Mutating a minibinder against an SGNH hydrolase-type esterase

The target was an SGNH hydrolase-type esterase domain-containing protein from Peptostreptococcaceae.

Target sequence: MNFSDSINALDNQKKIEEAQVAKGIEIVKELEKKDVSQSEEKINLVQSNLQGVNINQESNDQENNNQENNNEKINLIDKFSSSVILGDSRAESIVSYEILDSSPVVAYKGRNLISAQKEGDINKAISLAPANLFLTYGLNDVELYGDPSDFIKEYEKVIKDIQSKLPNTKIYVNSIFKVKDKAISESPSLKNVPQFNTAIINMCNKLGVTYIDGSSIVDESSYEDDGIHFKPGFNKRWVEMLVQKANL

Starting binder sequence: SISKKIIEEIFKKIIEKDPKVLFYVLKYLPEKEIKEFKKEFLRFLYRYMPEEEILDYIDKLEDEAEKIKDPEEQKKSLKFLEELLKIAKRLQRR

A model of the two together, with the target as the first chain:
């Protein structure tokens, strides 16, 4: 290849890139002519793979009060021996507050349904092959969607994938826990949590999975100062509710 | 169908090749559609790249938008990216 051919190859690549950009613009102009609702129905992209990590921690032994707390924790740990909890920071705090060990909890701050798939959380939960699987998503998703319909399409995709790979696993879907007015002031989309919970209920009925309504265990004293995250007492009540609802 | 494929190709083009495609889209997109487009773009970022890279990527788009010569186009693109970054930062804290 001589110098002339190399220069022509570079010039041709630039022209191709400019034509692709111009075509993208023409397409957008044509979309302006079409009904906006078509734009809203759309995008699924193949997720790629795959990560999940859990790390164990040590505990301390002490007097009678610590013995009673350790016995309660051991009992809860045993009850979750065939269970997995998927979620975001609200579920991650179950481990941070030492209500359960990390092994049944595949949950990380910031997760939405798309990132839970992309980062490998769903595949990790499937690989553990639990008898019971508890899904706790939606808080972060509320800000990613204009209405719940595309959110529900994504949730259904996740649940159907799990059902196809784990046909004997019982699937439970937690409500999106209510947030305080302070959180709504900072993130107005969070006013839509009730609308998203109604859509989750309808999804659960459609898919034959169990909805778990957390409204009975949330009270004003449950919240940290941000009005979103919970104090340890709430996480204990939540885990105990999961034990009751799933007959663990 | 066709519009879903076209939007996906536009998002891939922005990320993989040329951020200026985003600025062209924003130039012609009616204001009433920008709110939903922002959400669709953010969902695509979560689908396309590791979660930990999203904030840095939006910062890079802001750097590119600052190179826009037309003040009205620059203002529109920077406003879009600033609002996108605010949402992404809130989500990273939760």
């Amino acid at each position: 290849m001589n110098f002339s051919d190399s220069i022509n190859a570079l010039d041709n690549q630039k022209k191709i890139e400019e034509a692709q950009v111009a075509k993208g613009i023409e397409i957008v102009k044509e979309l302006e002519k079409k009904d906006v609702s078509q734009s809203e129905e759309k995008i699924n992209l193949v997720q790629s793979n795959l990560q999940g990590v859990n790390i164990n921690q040590e505990s301390n032994d002490q007097e009678n009060n610590n013995q009673e707390n350790n016995n309660e924790k051991i009992n809860l740990i045993d009850k979750f021996s065939s269970s997995v909890i998927l979620g975001d920071s609200r579920a991650e705090s179950i481990v941070s507050y030492e209500i359960l060990d990390s092994s049944p909890v595949v949950a990380y701050k910031g997760r939405n349904l798309i990132s839970a798939q992309k980062e490998g959380d769903i595949n990790k939960a499937i690989s553990l092959a639990p008898a019971n699987l508890f899904l706790t998503y939606g808080l972060n998703d509320v800000e990613l969607y204009g209405d719940p319909s595309d959110f529900i399409k994504e949730y259904e995709k996740v649940i159907k994938d799990i059902q196809s790979k784990l046909p004997n696993t019982k699937i439970y879907v937690n409500s999106i826990f209510k947030v305080k007015d302070k959180a709504i002031s900072e993130s107005p989309s969070l006013k839509n949590v009730p609308q998203f919970n109604t859509a989750i209920i309808n999804m659960c009925n459609k898919l034959g999975v169990t909805y778990i309504d957390g409204s009975s265990i949330v009270d004003e004293s449950s919240y940290e100062d941000d009005g979103i995250h919970f104090k340890p007492g709430f996480n204990k009540r939540w885990v105990e509710m999961l034990v009751q609802k799933a007959n663990l | 169908s066709i519009s879903k494929k076209i939007i996906e190709e536009i998002f891939k083009k922005i990320i993989e090749k040329d951020p200026k495609v985003l600025f062209y889209v924003l130039k012609y997109l009616p204001e009433k559609e920008i709110k939903e487009f922002k959400k669709e773009f953010l969902r695509f970022l979560y689908r396309y790249m590791p979660e930990e890279e999203i904030l840095d990527y939006i910062d890079k788009l802001e750097d590119e938008a600052e190179k826009i010569k037309d003040p009205e186009e620059q203002k529109k693109s920077l406003k879009f990216l600033e609002e996108l970054l605010k949402i992404a930062k809130r989500l990273q804290r939760r």

Every structure and outcome described here was predicted by a model, not measured in an experiment.

The first candidate carried K13L+E40Q+Y48M, and its complex was predicted to be about as tight as that of the starting binder, which remained the working design. Binder positions 13 and 40 made no consistent contact before or after, and Met48, like the tyrosine it replaced, only grazed target Lys118.

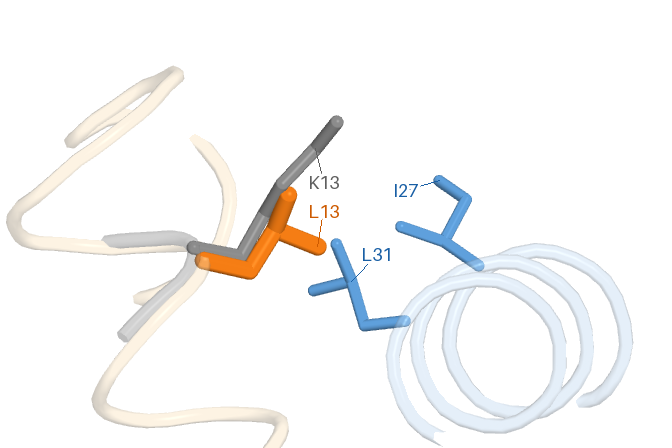
K13L, with the old binder overlaid on the new pose, the old side chain gray, the new one orange, and target Ile27 and Leu31 blue. In every panel, a dashed line is a polar contact in that particular model; the text follows the consensus of the predictions, so the two can differ.

R47A+L91I improved predicted binding. Alanine at binder position 47, in helix 3, gave up a salt bridge with target Glu154 and most of the packing against target Ile114. In helix 5, Ile91 kept leucine's contacts with target Asn140, Glu143 and Leu144 and also reached Gly110, while binder Arg90 gained a hydrogen bond to target Ser187. Isoleucine branches closer to the backbone and may have fitted this surface better, but neither mutation was tested alone. Both entered the working design.

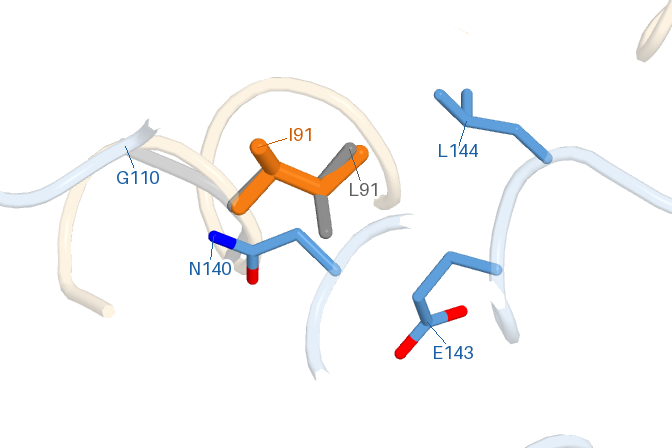
L91I among target Gly110, Asn140, Glu143 and Leu144.

With E9R+Y24Q, computed affinity stayed at about the level of the working design. Neither position, in binder helices 1 and 2, held a consistent contact with either side chain, and the mutations were not kept.

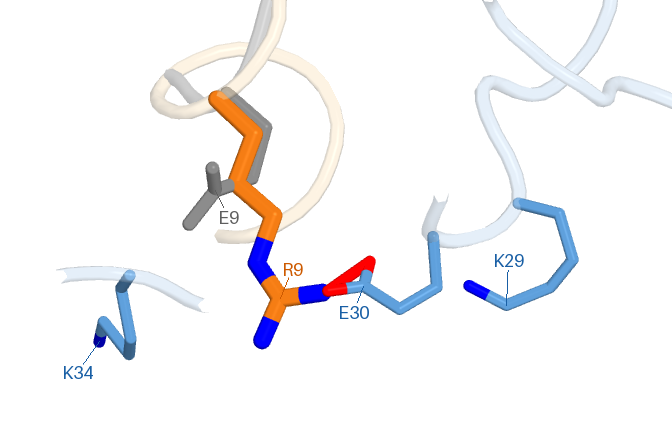
E9R with target Lys29, Glu30 and Lys34.

The complex bearing K12F+Y28M+E52M was expected to be about as tight as that of the working design. Binder Phe12 newly rested against target Ser39 and Ile43, and binder Met28 against target Gln20, while position 52 stayed out of contact. The added packing brought no net benefit, and the candidate was set aside.

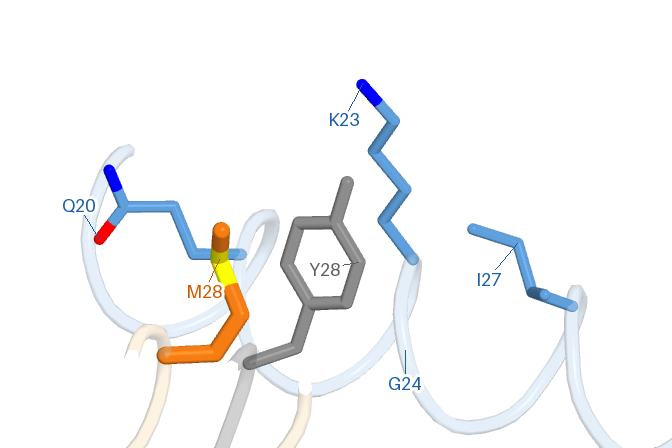
Y28M with target Gln20, Lys23, Gly24 and Ile27.

M49D+Y57V+I87A greatly weakened modelled binding and was rejected. Binder Met49, in the loop after helix 3, had brushed target Lys118 and Glu119, whereas aspartate made no lasting contact. Binder positions 57 and 87 had little or no contact throughout, so direct interactions hardly explained the result. The smaller side chains may have disturbed the binder's own packing, since the pose moved and binder Arg43 lost its hydrogen bond to the backbone of target Leu144.

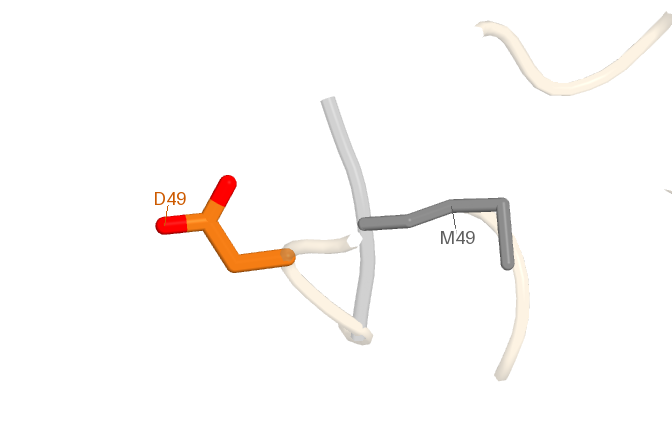
M49D, with no target residue near enough to be drawn.

For E16L+R43V+R94H, predicted affinity fell sharply, and the working design stood. Binder Val43 still lay against target Ile114, Leu144 and Tyr145, but its nonpolar side chain could not replace arginine's hydrogen bond to the Leu144 backbone. At the binder's C-terminus, His94 exchanged a salt bridge with target Glu143 for a hydrogen bond to Asn140. Binder position 16 made no contact. Either arginine replacement could have contributed, as could the loss of binder Lys39's hydrogen bond to the backbone of target Tyr145.

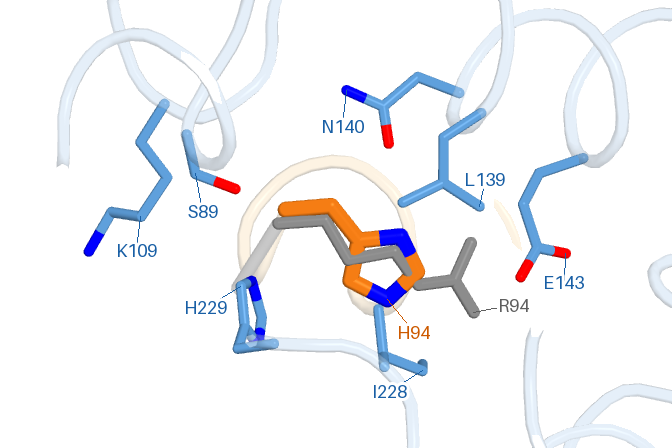
R94H with target Ser89, Leu139, Asn140, Glu143 and Ile228.

The binder bearing L42V+R90A+R94N was predicted to form a far looser complex and was discarded. Its Val42 still touched target Leu144, but replacing Arg90 and Arg94 removed their salt bridges with target Glu143, along with the hydrogen bond to target Ser187. Leaving that carboxylate without its positive partners was a plausible cause, although binder Lys39 also lost its bond to target Tyr145 again.

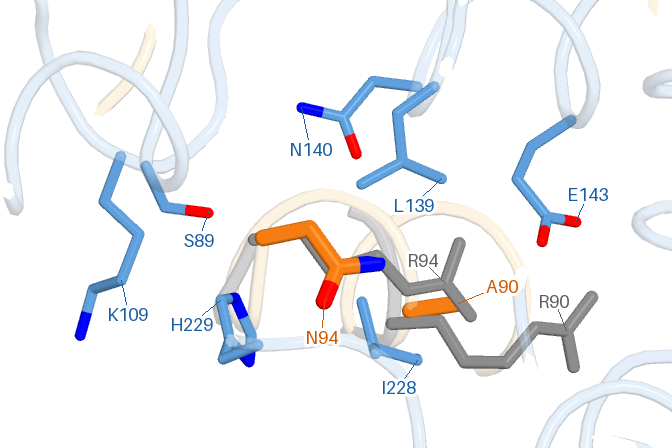
R94N and R90A with target Ser89, Leu139, Glu143, Ile228 and His229.

I10L+Y46R+P50V severely weakened predicted binding and was not kept. This candidate could not be placed reliably on the target, so its contacts were unknown. Binder Tyr46 had lain against target Ile114, Ser115 and Leu144, whereas binder Ile10 and Pro50 had made little or no contact. A charged arginine may have suited that largely hydrophobic patch poorly, and losing proline may also have reshaped the loop.

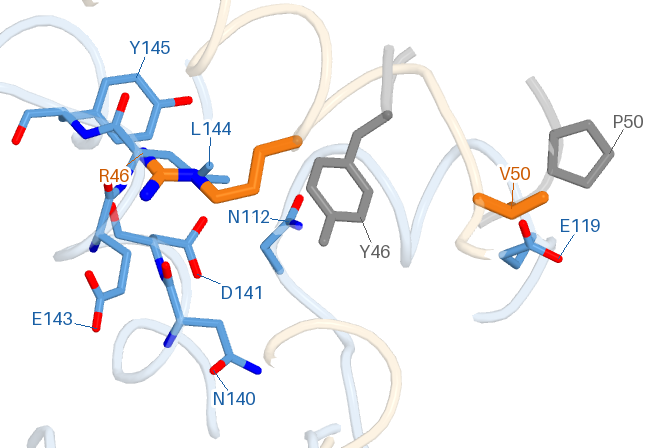
Y46R and P50V, overlaid on the earlier pose, with target Asn112, Glu119, Leu144 and Tyr145.

With K5E+K17R, modelled affinity was essentially retained. In binder helix 1, position 5 stayed out of contact, while Arg17 newly touched target Val36 and formed a main-chain hydrogen bond with target Glu40. Extra contacts from this helix again gave no advantage, and the working design was unchanged.

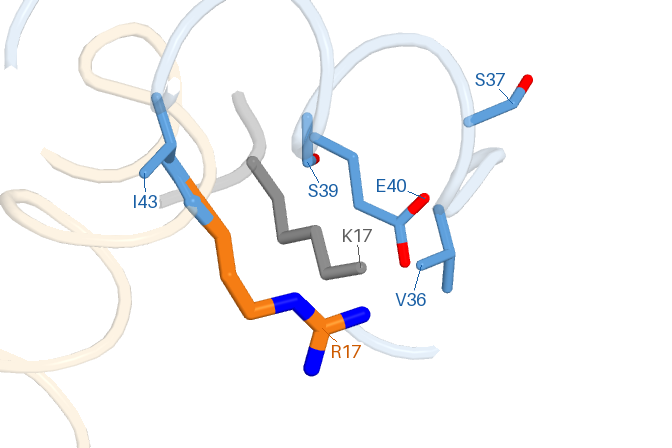
K17R with target Val36, Ser37, Ser39, Glu40 and Ile43.

The complex bearing E51Q+Q92A+R94N was predicted to be tighter than that of the working design. Binder Glu51, in helix 4, had formed a salt bridge with target Arg111 but also sat near the negative charge of target Glu119. Neutral glutamine removed that repulsion, hydrogen-bonded to target Arg111 and Ser115, and added a bond to the backbone of target Lys109. Binder position 92 remained marginal. Binder Asn94 kept the backbone bonding to target Ser89 and traded the salt bridge with target Glu143 for a hydrogen bond to His229.

R94N had earlier appeared in a much poorer candidate, but here binder Arg90 remained to pair with target Glu143, which may have made the trade affordable. No mutation could be credited individually, and all three joined the working design.

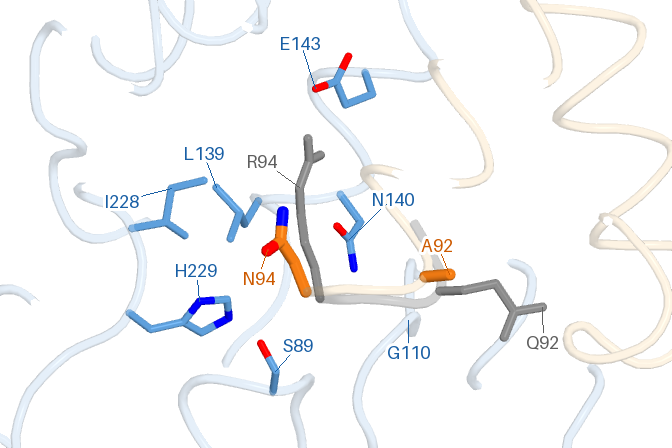
R94N and Q92A with target Ser89, Gly110, Leu139, Glu143 and His229.

D18Q+V21L+I87F weakened computed binding and was dropped. Binder Gln18 and Leu21 came only into glancing contact with target Gln20. Binder Phe87 pressed against target Glu143 and Leu144, where isoleucine had merely skimmed Glu143, but binder Ile91 lost its own packing on that glutamate. The larger ring may have crowded a surface that was already well fitted.

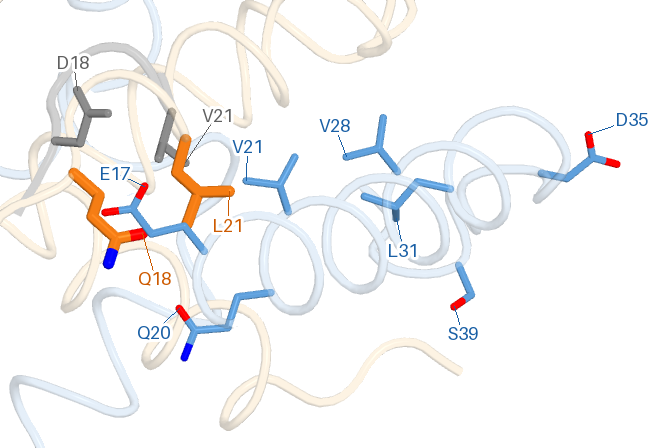
D18Q and V21L with target Glu17, Gln20, Val21 and Val28.

For E53Y+R93S, predicted affinity roughly matched that of the working design, which was retained. Binder Tyr53 only brushed target Ser48, on which glutamate had packed, and its neighbours. Binder Ser93 used its backbone to hydrogen-bond to target His229, where arginine had made only light contact. Neither original side chain appeared essential.

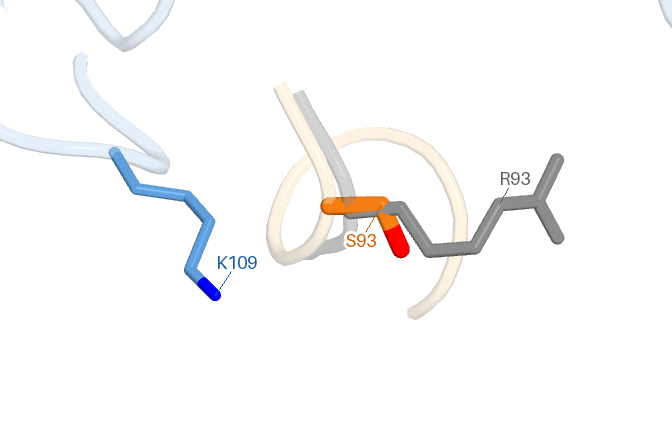
R93S beside target Lys109.

The binder bearing I10R+R43F+P50H was expected to form a much looser complex and was rejected. Its Phe43 kept contact with target Ile114 but lost the packing on Leu144 and Tyr145 and the hydrogen bond to the Leu144 backbone. Binder His50 gained a hydrogen bond to target Glu119, and binder Arg10 found no steady partner. Like valine before it, phenylalanine lacked a side-chain donor, suggesting that position 43 needed more than hydrophobic bulk, although neither replacement was tested alone.

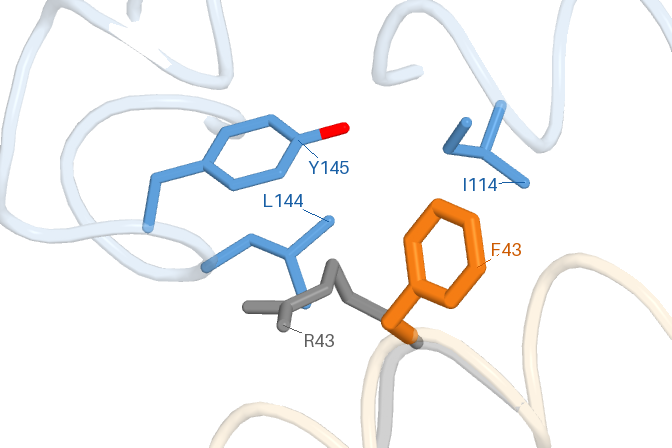
R43F with target Ile114, Leu144 and Tyr145.

I15Y+Y24Q+M49V had no appreciable effect on predicted binding and was not adopted. Binder position 15 stayed out of contact, and position 24 moved its packing from target Ile27 to Val21. Binder Val49 preserved methionine's light touch on target Lys118 and Glu119, so the loop apparently tolerated a smaller nonpolar residue.

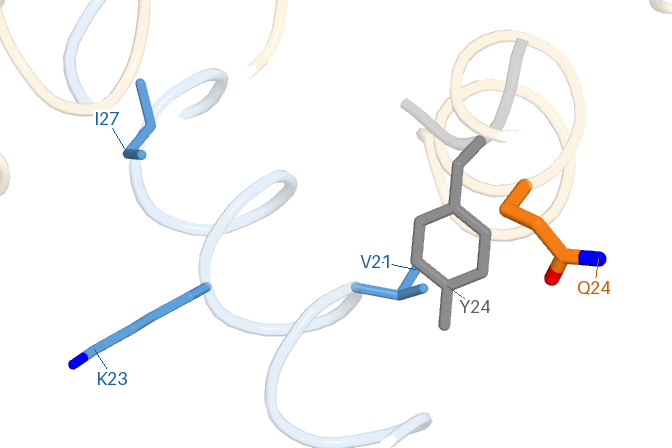
Y24Q with target Val21, Lys23 and Ile27.

The best design overall carried R47A+E51Q+L91I+Q92A+R94N. Its interface was modelled with confidence, and it was predicted to bind far better than the starting binder.

Final binder sequence: SISKKIIEEIFKKIIEKDPKVLFYVLKYLPEKEIKEFKKEFLRFLYAYMPQEEILDYIDKLEDEAEKIKDPEEQKKSLKFLEELLKIAKRIARN

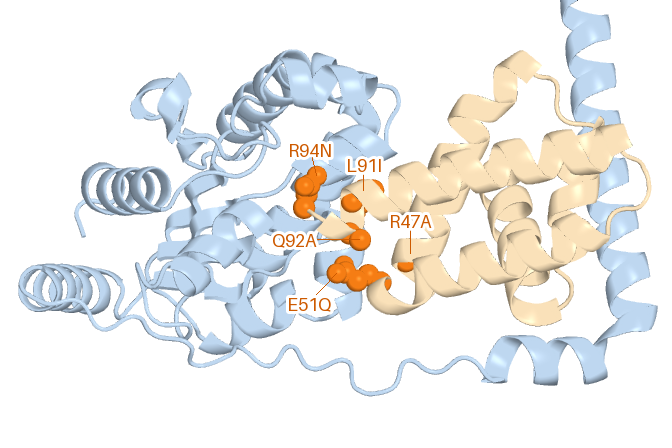
The final complex, with the target pale blue, the binder pale orange and the side chains that differ from the start as orange spheres.

The predictions favored a binder whose helix 3 covered target Ile114, Leu144 and Tyr145. Binder Leu42 and Tyr46 supplied nonpolar and aromatic surface, while the long side chains of Lys39 and Arg43 both packed and donated hydrogen bonds to the target backbone. They also favored a neutral polar residue at binder position 51, near the opposite charges of target Arg111 and Glu119. Toward the binder's C-terminus, they favored a positive Arg90 facing target Glu143, a branched nonpolar Ile91 beside it, and a residue 94 whose backbone bonded to target Ser89, with asparagine accommodated when Arg90 was present.

Because the mutations came in groups, the cautions remained inferences. The predictions disfavored nonpolar residues at binder position 43, charge at 46 or 49, either a bulky ring or alanine at 87, and leaving target Glu143 without a positive partner. Added contacts from binder helices 1 and 2 brought no predicted gain.